# Editing a minibinder against a bacterial DUF503 domain-containing protein

Target, a bacterial DUF503 domain-containing protein: MKAYLGLYTARLETPARSLKEKRALIKPALERLKARFPVSAARLYGLDAWGYEVVGFTLLGNDPAWVEETMRAAARFLAEAGGFQVALEEFRLEAFELDGLL

Starting binder: DEEAKKLLERFAEAFARIAEKIIEKYSKIGDKKLLAEKLKINIELAHAFNMHFAKNMKKQGYDMDELEKILEERRKEKLKAVEDWFKEENQ

The two are predicted to dock like this:
């Protein structure tokens, strides 16, 4: 049985002038994303940097079209959340076998 | 549980393939800081995914405590390996 793992990362750029302000913009956006889409989302890199950080989310499914469309919709939702600009986004779709799970 | 272990090994293989592609792509650019950054991002994304998987398995009644400990140790080892590589190349 094949499974498909959708992987998305993006650099979020923000005018926030403190780490607390940056977290206050990004963390709620990721929570809204997880509430709307069946993705696992996290802050990944640059948590101690001013002006940006990298976030990502993943989706595992058995239908590659559904995974791709859902991941694209989630990426659009993130871009529309406000308070930051999405840059350097990358999307990957990895297929693999789930033998031994059934 | 053997099913959970097999699935995590499949996930590890997928993230390893991504790491290989990152190395191939960004080694050609010659920006060592950017390469280290991309590898760390991949490690953190893999960890976030694996912890999400573990959380879902716990909701289904599986005991994932030892596996979560192993995953955190692997994350730290991989991050340290990338950092050590970066420091050696910059000395």
């Amino acid at each position: 049985m094949k499974a498909y793992l959708g992987l998305y990362t993006a650099r979020l750029e923000t005018p926030a002038r403190s780490l607390k302000e940056k977290r206050a913009l990004i963390k709620p956006a990721l929570e809204r994303l997880k509430a709307r889409f069946p993705v696992s989302a996290a802050r990944l890199y640059g948590l101690d940097a001013w002006g940006y950080e990298v976030v990502g989310f993943t989706l595992l499914g058995n239908d590659p079209a559904w995974v791709e469309e859902t991941m694209r919709a989630a990426a659009r939702f993130l871009a529309e959340a406000g308070g930051f600009q999405v840059a350097l986004e990358e999307f990957r779709l990895e297929a693999f076998e789930l033998d031994g799970l059934l | 549980d053997e099913e959970a272990k097999k699935l995590l090994e499949r996930f590890a293989e997928a993230f390893a393939r991504i790491a290989e592609k990152i190395i191939e792509k960004y080694s050609k650019i010659g920006d060592k800081k950017l390469l280290a950054e991309k590898l760390k991002i991949n490690i953190e994304l893999a960890h976030a995914f694996n912890m999400h998987f573990a959380k879902n398995m716990k909701k289904q009644g599986y005991d994932m405590d030892e596996l979560e400990k192993i995953l955190e140790e692997r994350r730290k080892e991989k991050l340290k390996a990338v950092e050590d590589w970066f420091k050696e190349e910059n000395q």

All structures and changes in binding described here are computed predictions, not measurements.

## The binder's first and second helices

Trial 1 puts serine in place of Arg10 and phenylalanine in place of Ile41 in the starting binder, which serves as the parent. Arg10, on helix 1, rests on the target's Phe96 and hydrogen-bonds to its Glu97 backbone, while Ile41, on helix 2, lies against the target's Thr9, Tyr45 and Val54. Predicted affinity decreases sharply. The variant has no reliable placement, so neither edit can be singled out, and both are dropped.

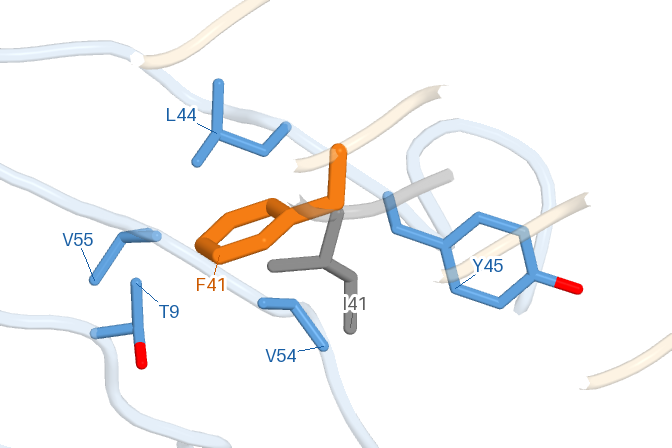
Phenylalanine (orange) in place of Ile41 (gray), with the target's Thr9, Tyr45 and Val54 among the residues in blue. Throughout, dashed lines are the polar contacts of just the one model drawn; the description keeps to bonds found in a majority of the models.

Trial 2 has aspartate in place of Ala14 and arginine in place of Ile18. Ala14 only grazes the target's Glu94, and Ile18 sits against its Arg92 and Glu94. The pair is predicted to weaken binding greatly and is discarded. Again the binder's position is uncertain, but each edit could plausibly bring like charges together: aspartate beside Glu94, arginine beside Arg92.

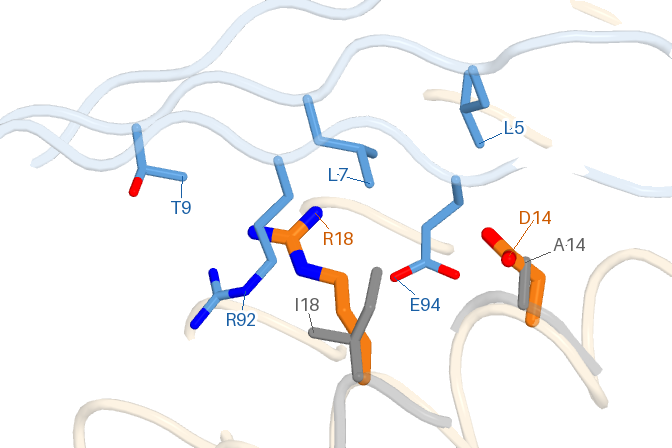
Aspartate in place of Ala14 and arginine in place of Ile18, overlaid on the parent's pose near the target's Arg92 and Glu94.

Trial 3 combines leucine in place of Glu3, which brushes the target's Gly100, with phenylalanine in place of Ile41, which meets its Thr9, Tyr45 and Val54. Predicted affinity decreases steeply, and the parent stays. No dependable pose emerges. The phenylalanine shared with trial 1 is the natural suspect, though neither trial isolates it.

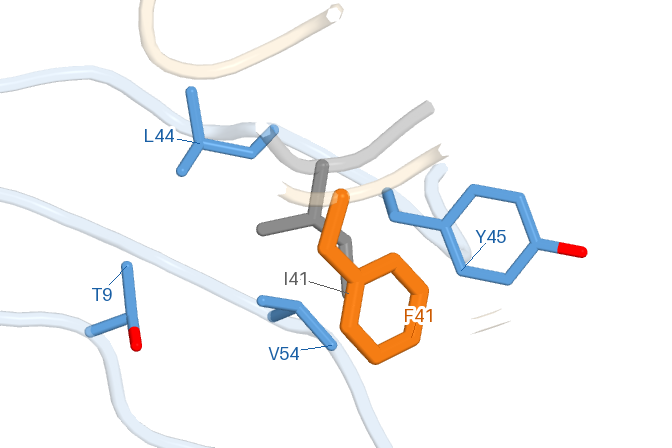
Phenylalanine in place of Ile41, beside the target's Thr9, Leu44, Tyr45 and Val54.

## Around the target's Thr58, Arg92 and Glu94

Trial 4 places histidine in place of Phe49, a helix 2 residue lying on the target's Leu5, Thr58 and Leu60. The edit is predicted to strengthen binding, and this variant becomes the parent. His49 gives up Leu60 but keeps the other partners and hydrogen-bonds to Thr58, while the binder's Leu45 now also reaches the target's Phe57. The likely advantage is a polar partner for the threonine hydroxyl, which phenylalanine cannot supply.

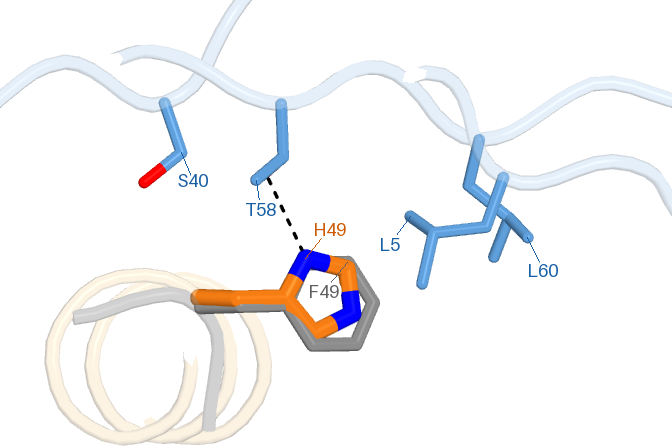
Histidine in place of Phe49, with the target's Leu5, Ser40, Thr58 and Leu60.

Trial 5 uses leucine in place of Ile18, which now touches the target's Leu7 as well as Arg92 and Glu94, and asparagine in place of His52, which leans on its Ser40. Predicted affinity is about the same, so neither is kept. Both new side chains retain the old contacts, suggesting some freedom of shape at these positions.

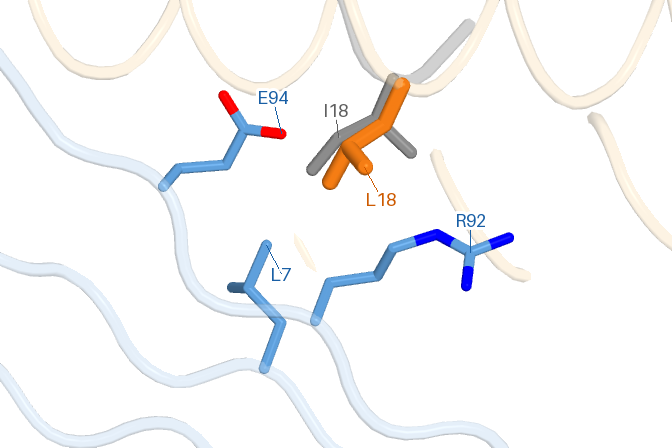
Leucine in place of Ile18, near the target's Leu7, Arg92 and Glu94.

Trial 6 brings valine in place of Ile18 and glutamate in place of Lys21. The isoleucine contacts the target's Leu7, Arg92 and Glu94, and the lysine forms a salt bridge with Glu94. Predicted affinity increases, and both edits carry forward. The shorter Val18 loses Leu7, while Glu21 pairs with Arg92. That arginine may be the better charge partner from this turn of the helix, although the two edits cannot be separated here.

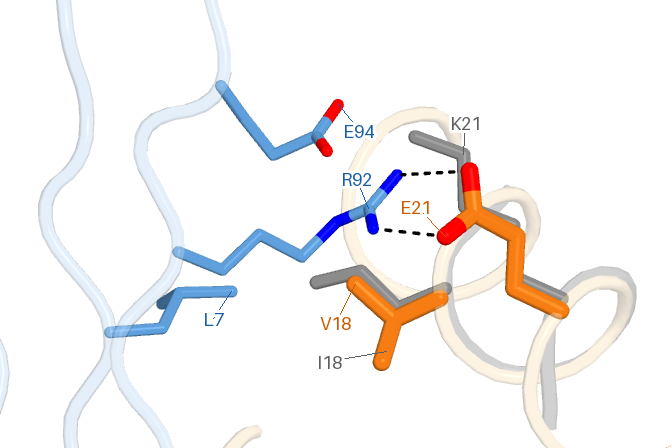
Valine in place of Ile18 and glutamate in place of Lys21, facing the target's Leu7, Arg92 and Glu94.

Trial 7 makes another charge reversal, glutamate in place of Arg17. This arginine forms a salt bridge with the target's Glu94 and a hydrogen bond to its Ala95 backbone. The change is predicted to weaken binding severely and is not retained. Glu17 makes neither bond and sets a negative charge beside Glu94, so attraction has probably turned into repulsion.

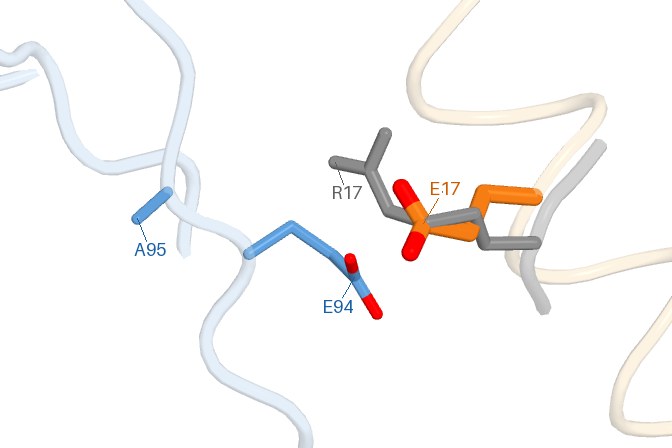
Glutamate in place of Arg17, next to the target's Glu94 and Ala95.

## The target's Tyr45 and other parts of its sheet

Trial 8 introduces valine in place of Glu37, which lies on the target's Tyr45, and leucine in place of Glu44, which lies on the target's Leu44. A large decrease in predicted affinity follows, leaving the parent as it was. Both new residues keep those partners, but the binder's Lys40 loses contact with Tyr45. The contacts do little to explain so large an effect. Valine's poor helix propensity or the removal of negative charge might contribute.

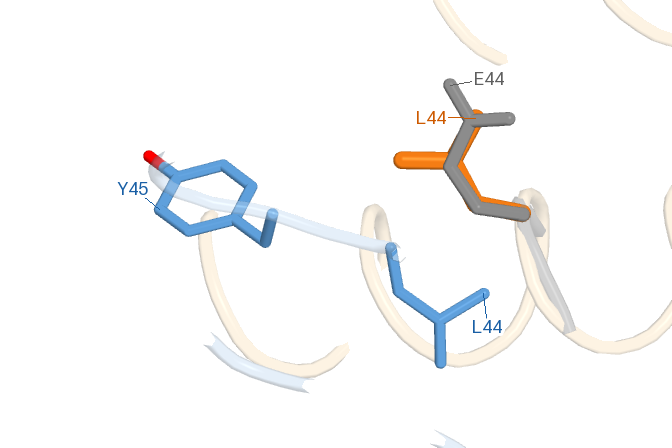
Leucine in place of the binder's Glu44, with the target's Leu44 and Tyr45.

Trial 9 tests phenylalanine in place of Ile41 alone, at the site formed by the target's Thr9, Tyr45 and Val54. It is predicted to weaken binding substantially and is set aside. Phe41 still touches Tyr45 and Val54 but not Thr9. The binder's Glu37 also comes off Tyr45, and its Ala48 backbone loses a hydrogen bond to the target's Ser40. The ring seems too bulky to let helix 2 settle, which could also account for trials 1 and 3.

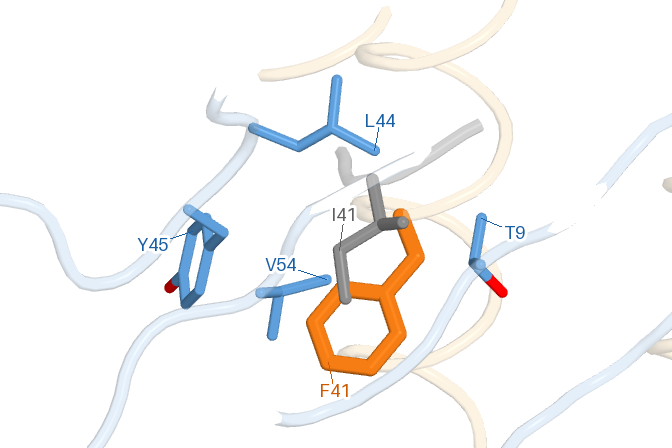
Phenylalanine in place of Ile41, among the target's Thr9, Leu44, Tyr45 and Val54.

Trial 10 pairs valine in place of Ala14, which rests on the target's Glu94, with glycine in place of His52, which rests on its Ser40. Together they are predicted to strengthen binding, and the variant is the new parent. Val14 adds contacts with the target's Leu5 and Phe96. Gly52 hardly reaches Ser40, and the hydrogen bond from the binder's Ala48 backbone to that serine disappears. Valine filling a hydrophobic gap is a plausible explanation, but glycine's share is unknown.

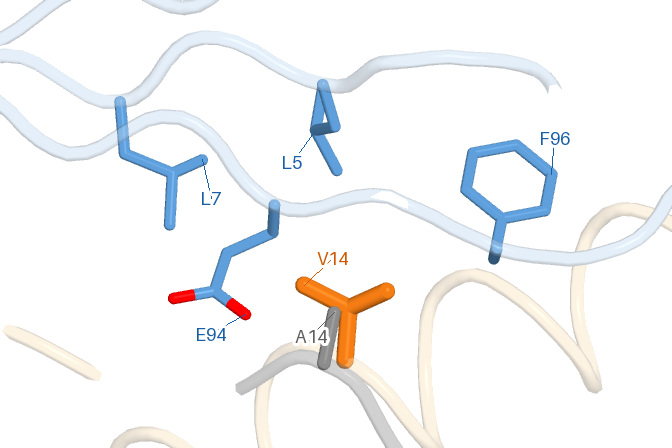
Valine in place of Ala14, with the target's Leu5, Leu7, Glu94 and Phe96.

Trial 11 has serine in place of Ala48, which just skims the target's Ser40 and Ala42. Predicted affinity holds steady, and alanine stays. The serine also brushes the target's Ala41, but its hydroxyl apparently finds no useful partner.

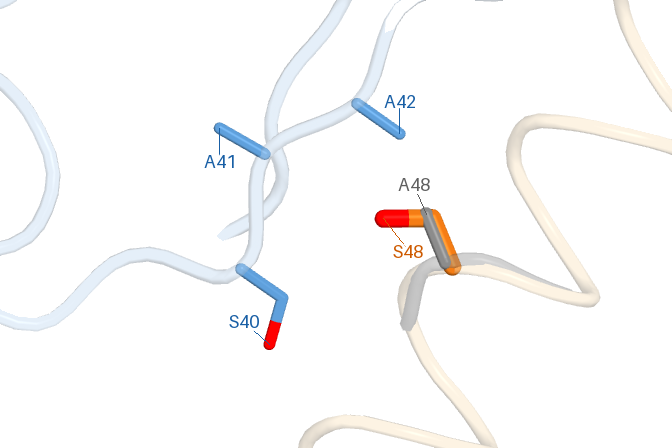
Serine in place of Ala48, near the target's Ser40, Ala41 and Ala42.

Trial 12 sets asparagine in place of Tyr26, now only lightly touching the target's Glu90, and tyrosine in place of Ile41, which contacts its Tyr45 and Val54. Predicted affinity decreases, and the edits go no further. Asn26 has no lasting target contact, Tyr41 keeps the isoleucine's partners, and the binder's Lys25 ends up near the target's like-charged Arg92. Another ring at position 41 is a likely cause, though the asparagine may contribute.

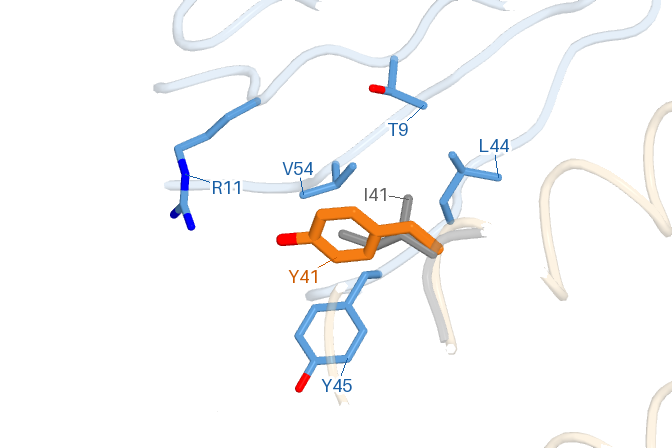
Tyrosine in place of Ile41, with the target's Thr9, Arg11, Leu44, Tyr45 and Val54.

## The target's C-terminal tail and strand surface

Trial 13 puts serine in place of Glu3, which makes glancing contact with the target's Leu101. Predicted affinity is essentially unchanged, and the parent remains. Ser3 hydrogen-bonds to the Leu101 backbone, but a bond to a presumably mobile, water-exposed tail may be worth little.

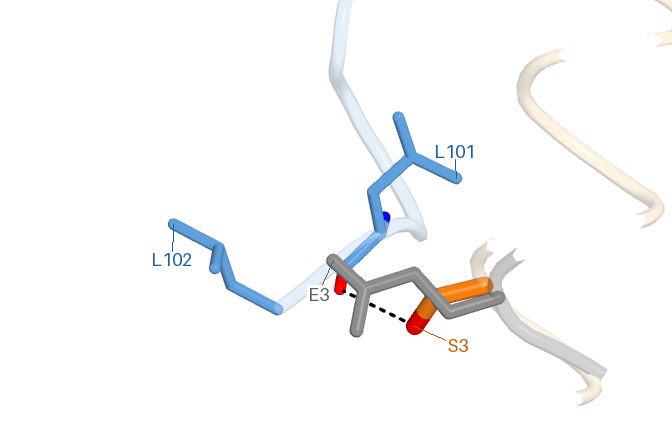
Serine in place of Glu3, beside the target's Leu101 and Leu102.

Trial 14 takes valine in place of Glu3, at the fringe of the target's Leu101, and isoleucine in place of Val18, against its Arg92. The pair is predicted to leave binding much as it is and is not adopted. Both positions keep their contacts, though the binder's Val14 loses the target's Leu5 and Phe96, and its Arg17 loses the bond to the Ala95 backbone. That these losses cost so little is a caution against crediting any one contact for trial 10.

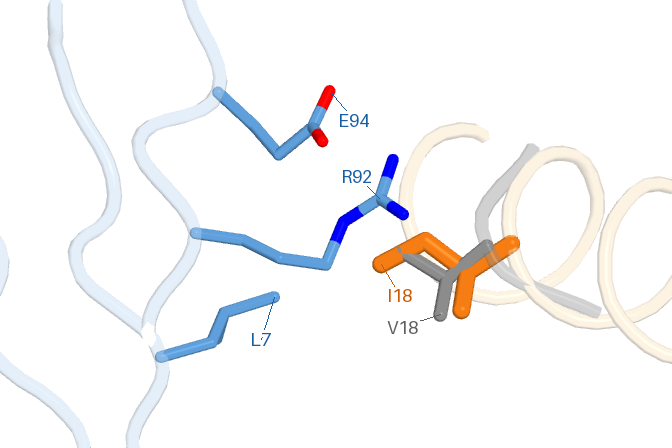
Isoleucine in place of Val18, near the target's Leu7, Arg92 and Glu94.

Trial 15 combines methionine in place of Glu3, near the target's Leu101, with glycine in place of Lys38, which forms a salt bridge with its Glu90. Predicted affinity barely moves, and the parent is retained. Met3 only grazes Leu101, and Gly38 has no stable target contact. The lost salt bridge seems dispensable, perhaps because water competes for both charges.

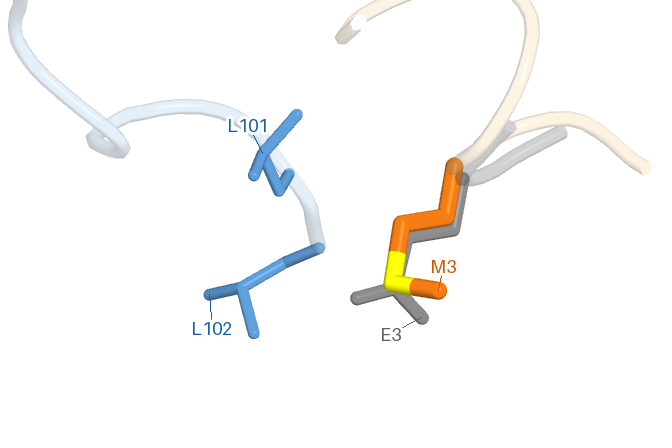
Methionine in place of Glu3, by the target's Leu101 and Leu102.

Trial 16 places asparagine in place of His49, which touches the target's Leu5 and hydrogen-bonds to its Thr58. There is no clear change in predicted affinity, so histidine stays. Asn49 preserves these interactions, while the binder's Phe11 gains contact with Leu5 and its Val14 loses it. Read with trial 4, this suggests that the hydrogen bond matters more than the ring.

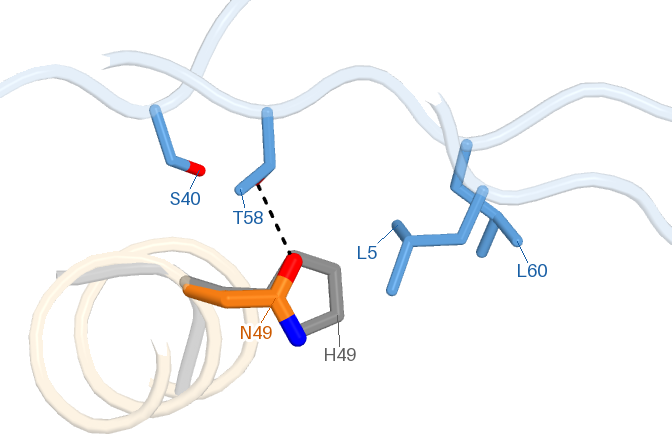
Asparagine in place of His49, with the target's Leu5, Ser40, Thr58 and Leu60.

Trial 17 uses methionine in place of Glu37, which lies along the target's Tyr45. Predicted affinity stays level, and the edit is not carried forward. Methionine covers the same ring, so the contact probably needs no charge.

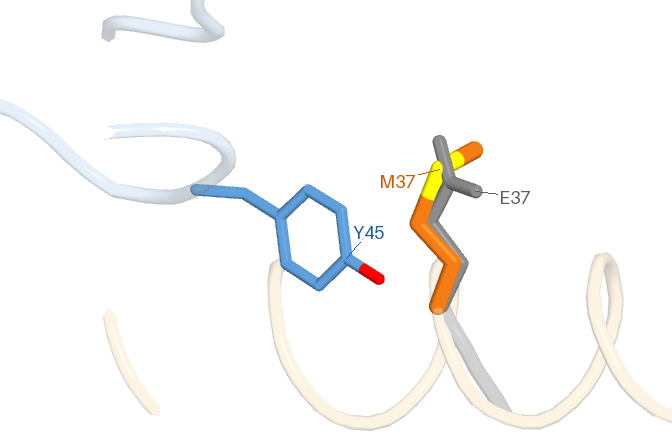
Methionine in place of Glu37, against the target's Tyr45.

Trial 18 has leucine in place of Glu37, at the same contact with the target's Tyr45. Binding is predicted to be similar, and glutamate remains. Leu37 keeps the contact, although the binder's Lys40 loses its own with Tyr45. That loss alone therefore seems unable to explain trial 8, which points to leucine at binder position 44 or to valine specifically at 37.

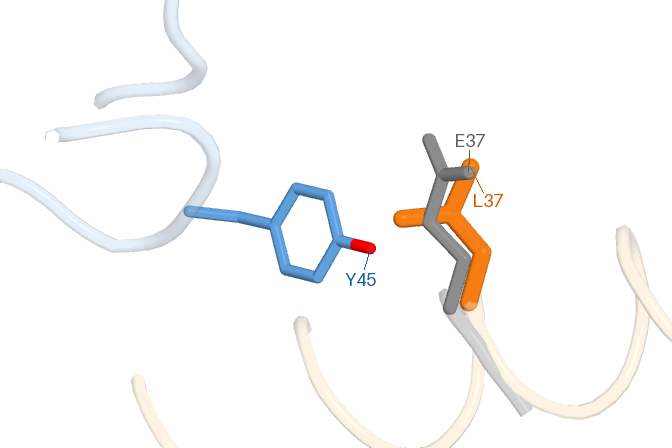
Leucine in place of Glu37, against the target's Tyr45.

Trial 19 brings glutamine in place of Arg10 and aspartate in place of Glu21. Arg10 rests on the target's Phe96 and bonds to its Glu97 backbone, while Glu21 pairs with its Arg92 but also lies near Glu94. Predicted affinity shows no real shift, and the parent stands. Gln10 keeps Phe96 without the hydrogen bond, and Asp21 keeps the salt bridge without the close like charge. Each effect may be small, or they may cancel.

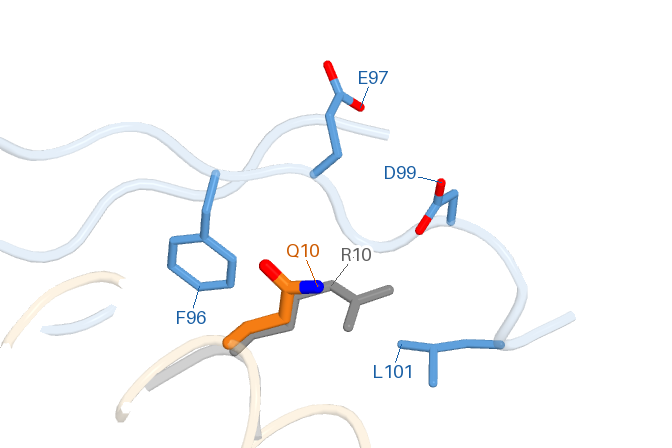
Glutamine in place of Arg10, near the target's Phe96, Glu97, Asp99 and Leu101.

## What the target wants from a binder

The best design comes from trial 10 and carries Val14, Val18, Glu21, His49 and Gly52. Its interface is modelled with confidence, and its predicted affinity is far higher than that of the starting binder.

Best design: DEEAKKLLERFAEVFARVAEEIIEKYSKIGDKKLLAEKLKINIELAHAHNMGFAKNMKKQGYDMDELEKILEERRKEKLKAVEDWFKEENQ

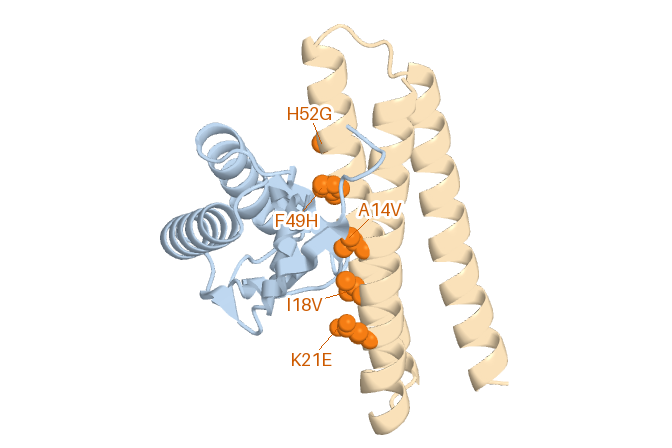
The final complex, with the target in pale blue, the binder in pale orange and the side chains that differ from the start as orange spheres.

The predictions favor two helices laid across the target's strands. The binder's Phe11, Phe15 and Leu45, never edited, form a hydrophobic center over the target's Leu5, Leu7, Thr58, Leu60 and Phe96. Around it, the predictions favor a compact hydrophobe such as valine at binder position 14, an aliphatic residue at 18, isoleucine at 41, and histidine or asparagine at 49 to hydrogen-bond with the target's Thr58. Charges are best matched individually, with arginine at binder position 17 for the target's Glu94 and an acid at 21 for its Arg92.

Binder positions 3, 10, 37, 38, 48 and 52 appear more forgiving, and added contacts at the rim bring no clear predicted gain. The predictions most firmly disfavor an aromatic ring at binder position 41 and glutamate at 17. They also disfavor aspartate at 14 with arginine at 18, and valine at 37 with leucine at 44, each tested only as a pair.